An asparagine on one of the target's helices sits where two loops of a nanobody meet, and it forms hydrogen bonds with both. The target is a threonyl-tRNA synthetase editing domain-containing protein from the Microgenomates group.

Target sequence: MKGLIWNCKTVAWKNGEKLYKKKNNCLLVYICCESGDKGKQIKQTVRRIIQLNNKRYNKNKVIIFPFAHLSNNIMPGHHAKEIMLNISEMLQRTSSVSVMDFNVSKEVKIHLLPENKDVSYFSY

Starting nanobody (VHH): EVQLQASGGGLVQPGGSLRLSCAASGITVSSYIMSWYRQAPGKQREVVATIFTSGRTRYQDSVEGRFTISRDMAKNTVYLQMNSLKPEDTAVYFCNAFKEEDLDALYWGQGTQVTVSS

Modelled complex:
């Protein structure tokens, strides 16, 4: 499982619909599910996001962005969706979570905060 | 057995104040990340305030400066002082206890209703 954590001032997105969803002061988490990912990778990913947020970013909102372009060894889409929803459920224990739609073209507007080190990488 | 008992909800006019309490048993509140959540009808549950094991606090933007989370170690209780209440604060409020070292160490209290209306 691979991903990026972006500390954002604003994220806005839409799925070909005309209405944007918008969140301010949030973490944007790119997640790529890889073949062989299971409960261990899910727990490691969730723990990493919670730890970084509690110690560094301090955001109440997390947006999950399903993003298969981080690996050459990706999981099938229906399995990846199930894992992403499980990650979302676990993160909802400490945060307000939004999940972008799976397997659809999206328009995304991202405003990163100006501080250095507001992007983190993980691989599990 | 871990129990979190939330209380102190009620009906209040805009600009009023309420203090919610979350009494814990089976855990020590200083050893857990303690949070208040709220859920309005038809809306997703959202985190309102958090107190970390260190005593550091975190607030949702819409309540910062109006709400204060605190804890009393002697009573093993977490409080949410809610001042300058607005109609948009109307929701069921829940406390939880979470330990980031053990993702299965998550406990929820029963909800307490807060209603802000004239």
């Amino acid at each position: 499982m691979k991903g990026l954590i972006w500390n954002c001032k604003t994220v806005a997105w839409k799925n070909g619909e005309k209405l944007y969803k918008k969140k301010n002061n949030c973490l944007l988490v790119y997640i790529c599910c890889e073949s062989g990912d299971k409960g261990k990778q899910i727990k490691q990913t969730v723990r990493r996001i919670i730890q970084l947020n509690n110690k560094r970013y301090n955001k109440n909102k997390v947006i999950i962005f399903p993003f298969a372009h981080l690996s050459n060894n990706i999981m099938p889409g229906h399995h990846a969706k199930e894992i992403m929803l499980n990650i979302s459920e676990m993160l909802q224990r400490t945060s307000s979570v939004s999940v972008m739609d799976f397997n659809v073209s999206k328009e995304v507007k991202i405003h990163l905060l100006p501080e250095n080190k507001d992007v983190s990488y993980f691989s599990y | 057995e871990v129990q979190l008992q939330a209380s102190g909800g009620g009906l209040v006019q805009p600009g009023g104040s309420l203090r919610l309490s979350c009494a814990a048993s089976g855990i020590t509140v200083s050893s857990y990340i303690m949070s208040w959540y709220r859920q309005a009808p038809g809306k997703q549950r959202e985190v309102v305030a958090t107190i970390f094991t260190s005593g550091r606090t975190r607030y949702q933007d819409s309540v910062e400066g109006r709400f204060t989370i605190s804890r009393d170690m002697a009573k093993n209780t977490v409080y949410l002082q809610m001042n300058s209440l607005k109609p948009e604060d109307t929701a069921v409020y829940f406390c939880n206890a979470f330990k980031e070292e053990d993702l299965d160490a998550l406990y929820w209290g029963q909800g307490t209703q807060v209603t802000v209306s004239s």

Residues are numbered sequentially along each chain, not by an antibody scheme. The asparagine is target Asn54. The binder's CDR2 runs from it along target loop residues Asn58 and Asn60, while CDR3 lies against helical target residues including Lys43, Ile50, Arg93 and Thr94. All structures and binding changes here are computed, not measured in the laboratory. Each mutant is made from the working design, the best so far, and replaces it only when predicted to bind better.

## Mutant 1: D104N

If D104N is made, the binder is predicted to bind worse than the starting design. In CDR3, Asp104 forms a salt bridge with target Lys43. Asparagine has a similar shape but no charge, which suggests that the charge matters, although the mutant cannot be placed reliably on the target.

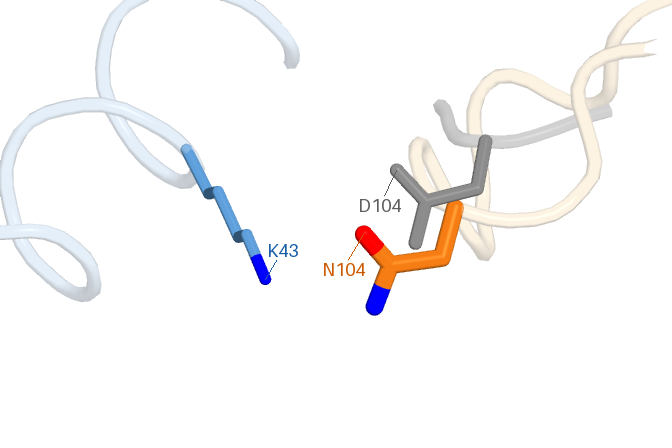
D104N beside target Lys43, with the old side chain in gray, the new one in orange and the target in blue. Only one of the repeated predictions is pictured each time, with dashes for its possible hydrogen bonds; the text counts only contacts that most of the models share.

## Mutant 2: A105V

A105V makes predicted binding far better, and this mutant becomes the working design. Neither alanine nor valine at this CDR3 position keeps a steady hold on the target, so direct contacts do not explain the gain. Elsewhere, binder Val47 gains packing against target Arg93, and binder Phe52 against target Thr94, while binder Tyr37 loses contacts with target Thr94 and Ser95. Valine may act indirectly, by changing how the binder sits.

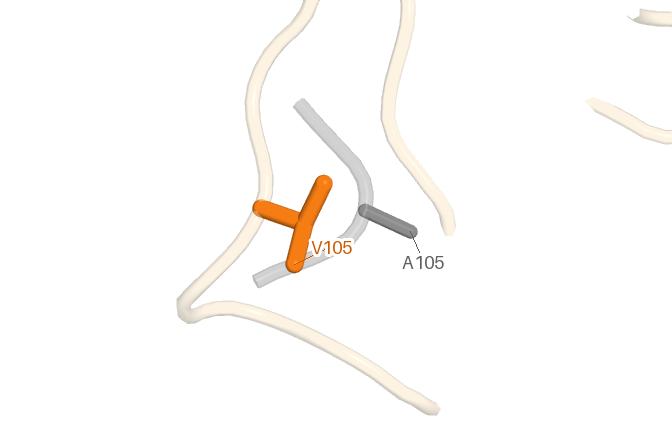
A105V, with the old binder laid onto the new pose and no target residue near enough to draw.

## Mutant 3: E101K+L106E

The binder bearing E101K+L106E is expected to hold the target far less well than the working design. Before the replacements, CDR3 Glu101 grazes target Arg47, and CDR3 Leu106 rests against target Arg93. The mutant has no dependable modelled placement. Charge repulsion at 101 and lost packing at 106 are both plausible, but cannot be separated.

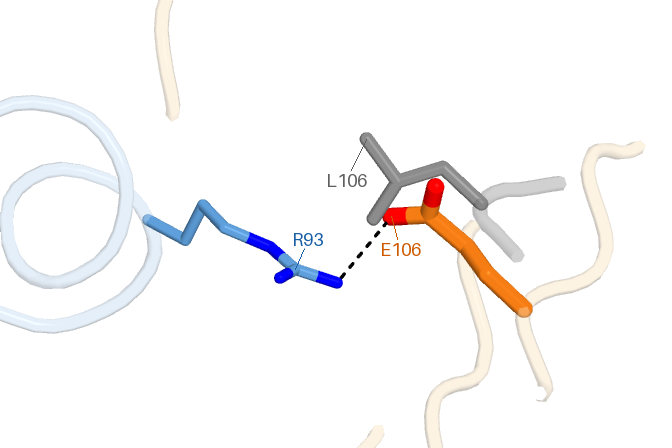
L106E beside target Arg93.

## Mutant 4: R58E

Set against the working design, R58E gives worse computed binding. CDR2 Arg58 now packs against target Lys59 and Asn60 and hydrogen-bonds to target Ser95 and the Thr94 backbone. Glutamate only skims the target loop. Its charge might seem to suit the nearby lysine, but it apparently provides no substitute for the lost packing and hydrogen bonds.

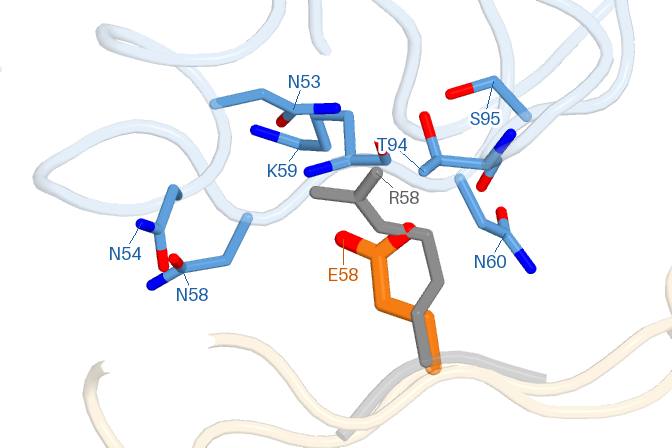
R58E among target Lys59, Asn60, Thr94 and Ser95.

## Mutant 5: R58N+Y59F

The effect of R58N+Y59F is improved predicted binding, and both replacements are carried forward. Binder Asn58 packs against target Asn58 and Asn60 and hydrogen-bonds to the backbone of target Lys59. Binder Phe59 keeps the backbone hydrogen bond to target Asn60, which needs no tyrosine hydroxyl. Binder Thr50, Phe52 and Ser54 also gain contacts. A compact, neutral amide at 58 may let CDR2 settle closer, but neither replacement is tested alone.

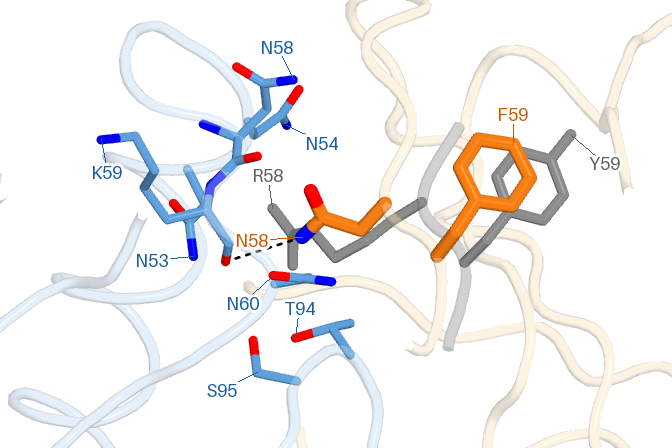
R58N+Y59F with target Asn58, Lys59, Asn60 and Thr94.

## Mutant 6: F59Y+L106E

Once F59Y+L106E is introduced, binding is expected to fall far below that of the working design. The restored binder Tyr59 hardly reaches target Asn60, and other CDR2 contacts are lost. Binder Glu106 trades leucine's packing against target Arg93 for a salt bridge with it. A new charge pair thus need not mean a better interface, though either replacement could cause the loss.

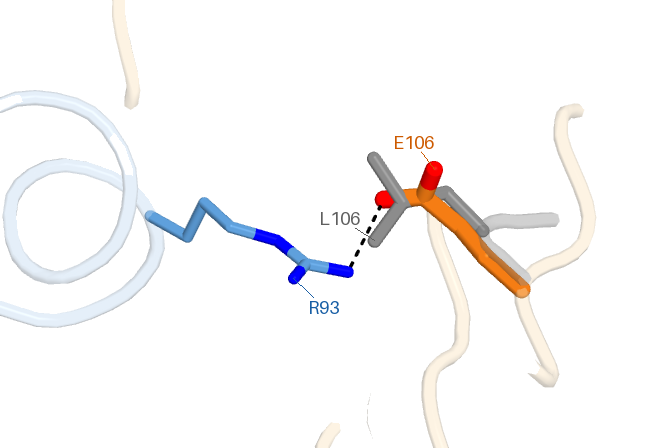
L106E next to target Arg93.

## Mutant 7: D104Y+L106S

If D104Y+L106S is made, the binder is predicted to bind far worse. Binder Tyr104 leans on target Met90 but gives up the salt bridge to target Lys43. Binder Ser106, small and polar, makes no lasting contact where leucine met target Arg93. Two CDR3 contacts disappear together, and their shares of the loss are unknown.

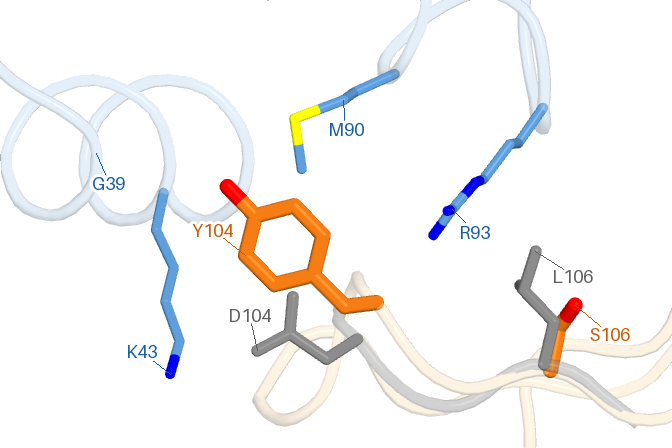
D104Y+L106S with target Lys43, Met90 and Arg93.

## Mutant 8: N58R+E101K

N58R+E101K makes modelled binding worse. Binder Arg58 finds hydrogen bonds to target Asn58 and the backbones of target Asn53 and Thr94, but binder Thr50, Phe52 and Thr53 lose contacts. Binder Lys101 packs against target Arg47, as glutamate did, now bringing like charges together. A disturbed CDR2 and repulsion may both contribute.

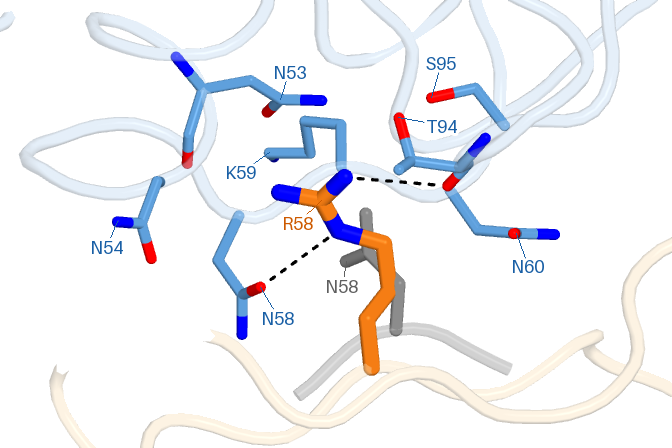
N58R among target Asn53, Asn58, Asn60 and Thr94.

## Mutant 9: S54R

Compared with the working design, S54R is computed to bind worse. CDR2 Ser54 fits closely against target Asn54, with hydrogen bonds involving both backbone and side chains. Arginine only brushes target Asn54 and Lys55, and neighbouring binder Phe52 and Arg56 lose contacts. The long side chain probably cannot fit this close polar network.

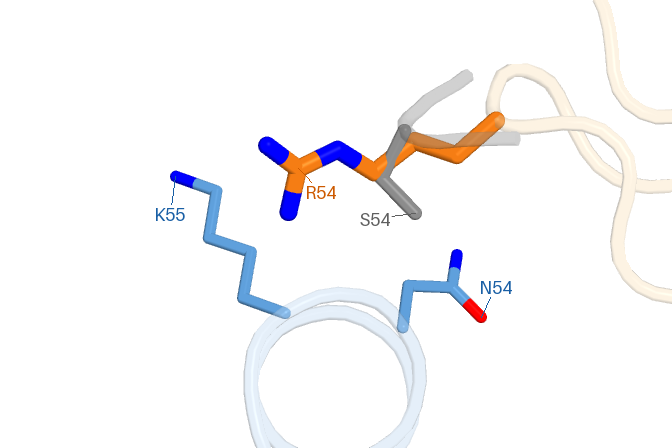
S54R beside target Asn54 and Lys55.

## Mutant 10: E100L

The effect of E100L is better predicted binding, and it joins the working design. CDR3 Glu100 packs against target Ile50 and Gln51 and hydrogen-bonds to target Asn54. Leucine gives up that bond, but extends the packing to target Arg47 and bonds to it through its own backbone. Binder Thr53 meanwhile gains a backbone hydrogen bond to target Asn54. A nonpolar side chain seems to suit this helix face, formed by an isoleucine and the carbon stems of its polar neighbours.

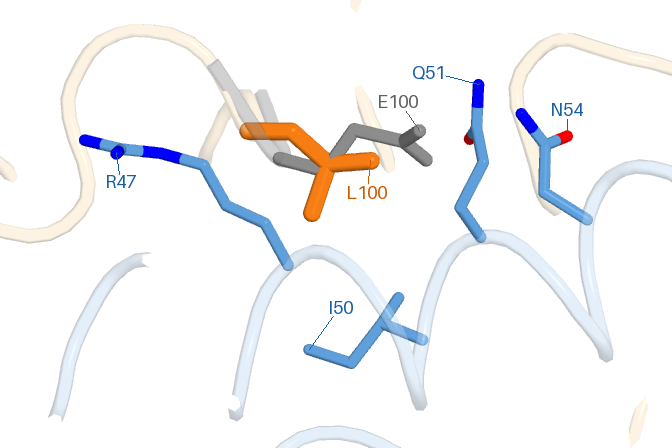
E100L with target Arg47, Ile50, Gln51 and Asn54.

## Mutant 11: R56Y

With R56Y in place, binding is expected to decrease. CDR2 Arg56 lies along target Asn54, Lys55 and Arg56, hydrogen-bonding to the backbones of the latter two and to target Asn58. Tyrosine merely packs against target Asn58. The end of a helix typically exposes carbonyl oxygens, which a flexible, positive hydrogen-bond donor probably serves better than a rigid ring.

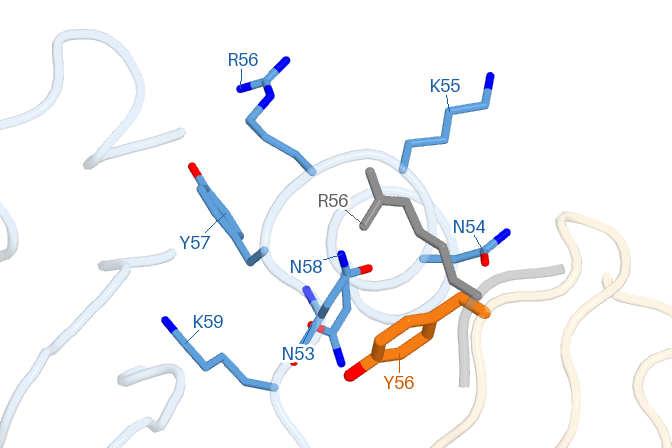
R56Y along target Asn54, Lys55, Arg56 and Asn58.

## Mutant 12: F52G

If F52G is made, predicted binding is far worse. The ring of CDR2 Phe52 spans target Ile50, Asn53, Asn54 and Thr94, bridging two helical segments. Glycine has no side chain to fill that space, and adjacent binder Thr53 loses its hydrogen bonds to target Asn54. The ring likely both buries surface and positions the loop.

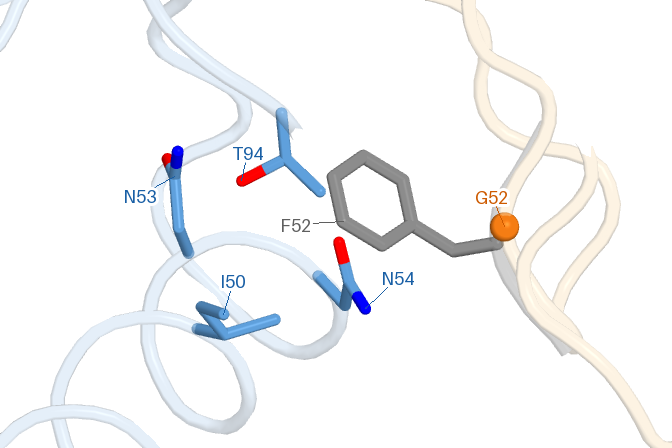
F52G with target Ile50, Asn53, Asn54 and Thr94.

## Mutant 13: L100K

L100K makes computed binding far worse. Binder Lys100 leaves the patch of target Arg47, Ile50 and Gln51 and packs against target Asn54 instead. The binder shifts as a whole, and its Val47 and Thr50 lose their packing against target Thr94. Repulsion from target Arg47 may add to the cost of placing a charge where leucine also outperforms glutamate.

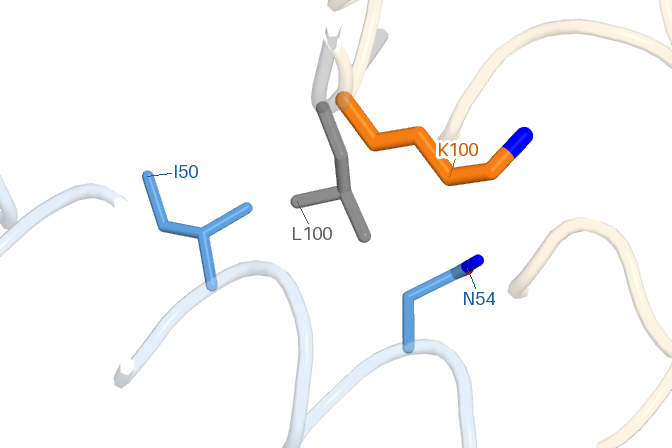
L100K near target Ile50 and Asn54, with the old binder laid onto the new pose.

## Mutant 14: F52H+T57H

Against the working design, F52H+T57H comes out worse in predicted binding. Binder His52 retains only target Asn54 among phenylalanine's partners, while binder His57 preserves threonine's backbone hydrogen bond to target Asn58. The smaller, more polar ring at 52 is the likelier cause, although the paired change cannot establish this.

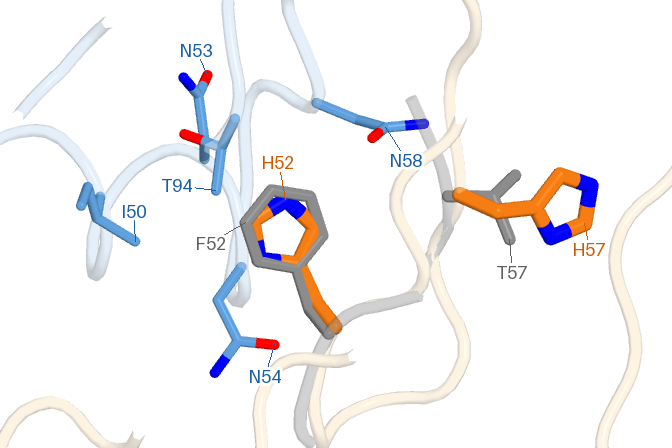
F52H+T57H with target Ile50, Asn54, Asn58 and Thr94.

## Mutant 15: T50H

T50H leaves modelled binding comparable to that of the working design, which keeps Thr50. Both side chains at this CDR2 position pack against target Thr94, and nearby contacts are both gained and lost. The position appears to have room for a larger polar residue.

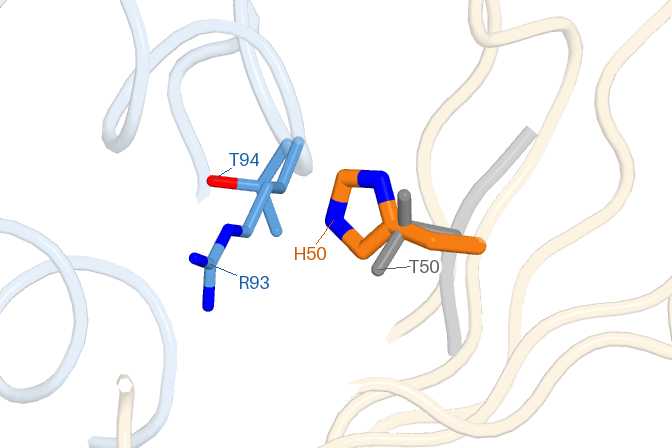
T50H beside target Arg93 and Thr94.

## Mutant 16: T50N+F59G

Once T50N+F59G is introduced, binding is expected to stay about level, so the pair is not adopted. Binder Asn50 still packs against target Thr94 and adds a hydrogen bond to its backbone. Binder Gly59 keeps the bond to target Asn60. That bond comes from the binder's backbone, which may explain why removing an entire ring is tolerated here.

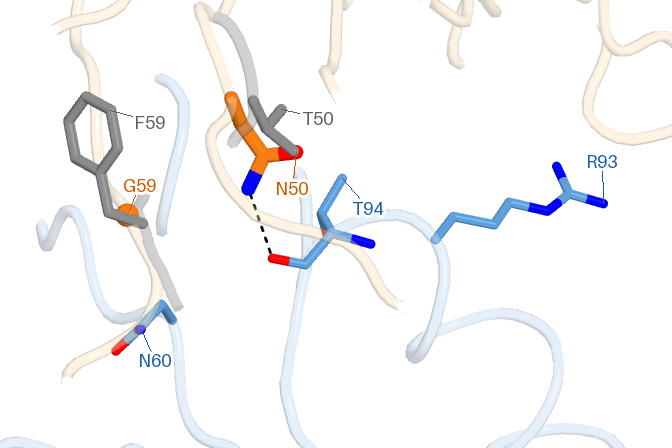
T50N+F59G with target Asn60, Arg93 and Thr94.

## Mutant 17: F52L

If F52L is made, the binder is predicted to bind worse. Binder Leu52 reaches target Asn53 and Asn54 but no longer Ile50 or Thr94. Hydrophobicity alone seems insufficient. Together with the glycine and histidine mutants, this suggests that the site favors the full breadth of the phenyl ring.

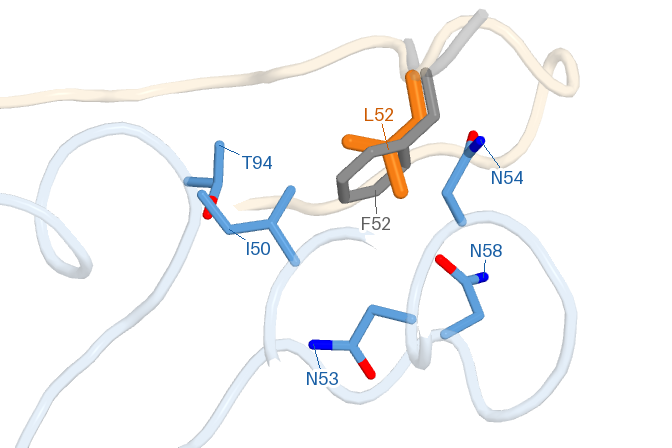
F52L among target Ile50, Asn53, Asn54 and Thr94.

## Mutant 18: N58W+L103V

N58W+L103V makes predicted binding far worse. Binder Trp58 packs against target Asn60, Thr94 and Ser95 and bonds to the target backbone at Asn60 rather than Lys59, while binder Val47 and Thr50 lose their packing on target Thr94. In CDR3, the shorter Val103 keeps target Lys43 and Arg93 as partners but loses target Val46. Crowding at 58, a gap at 103, or both may be responsible.

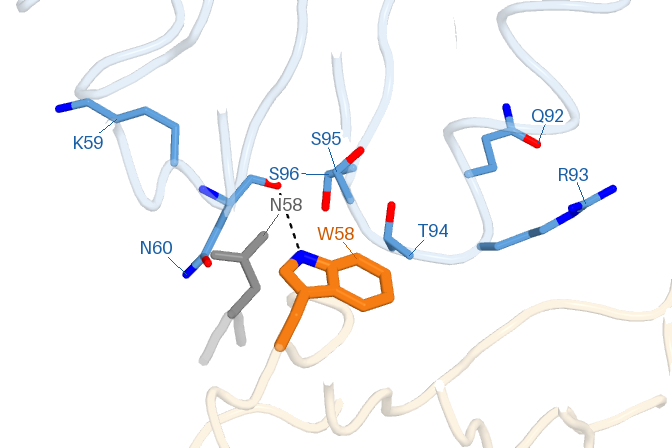
N58W with target Lys59, Asn60, Thr94 and Ser95.

## The resulting design

The best design overall is mutant 10, which carries R58N+Y59F+E100L+A105V. It is predicted to bind far better than the starting nanobody, and its interface is modelled with confidence.

Final sequence: EVQLQASGGGLVQPGGSLRLSCAASGITVSSYIMSWYRQAPGKQREVVATIFTSGRTNFQDSVEGRFTISRDMAKNTVYLQMNSLKPEDTAVYFCNAFKLEDLDVLYWGQGTQVTVSS

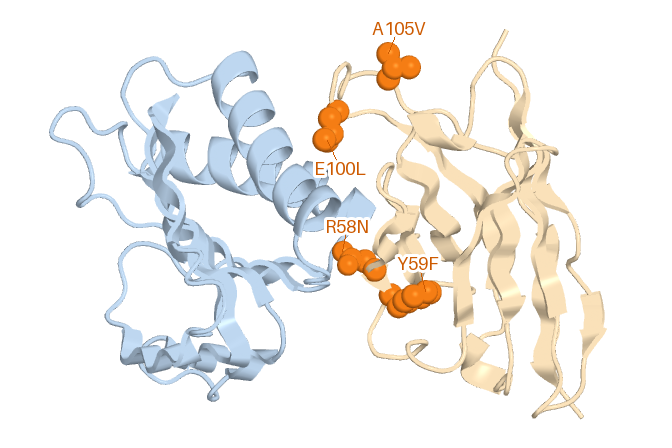
The whole final complex, with the target in pale blue, the binder in pale orange and the side chains that differ from the start as orange spheres.

The predictions favor a binder that covers the surface around target Ile50 with nonpolar side chains: a broad phenyl ring at binder 52, reaching across to target Thr94, and leucine at binder 100. Beside this core, they favor closely fitted polar residues in CDR2. These are a small Ser54 against target Asn54, Arg56 donating hydrogen bonds to the helix end, and a compact Asn58, introduced together with Phe59, along the target loop. Binder positions 50 and 59 appear more tolerant.

In CDR3, the predictions favor a negative charge at 104 for target Lys43, and valine at 105 despite its lack of steady contact. Binder Leu103 and Leu106 are worth retaining, though both were changed only in pairs. The changes to avoid, as modelled, are shrinking binder 52, putting bulk at 54 and perhaps 58, placing glutamate at 58, and removing the charge at 56 or 104. Lysine near target Arg47 is also disfavored, clearly at binder 100 and possibly at 101.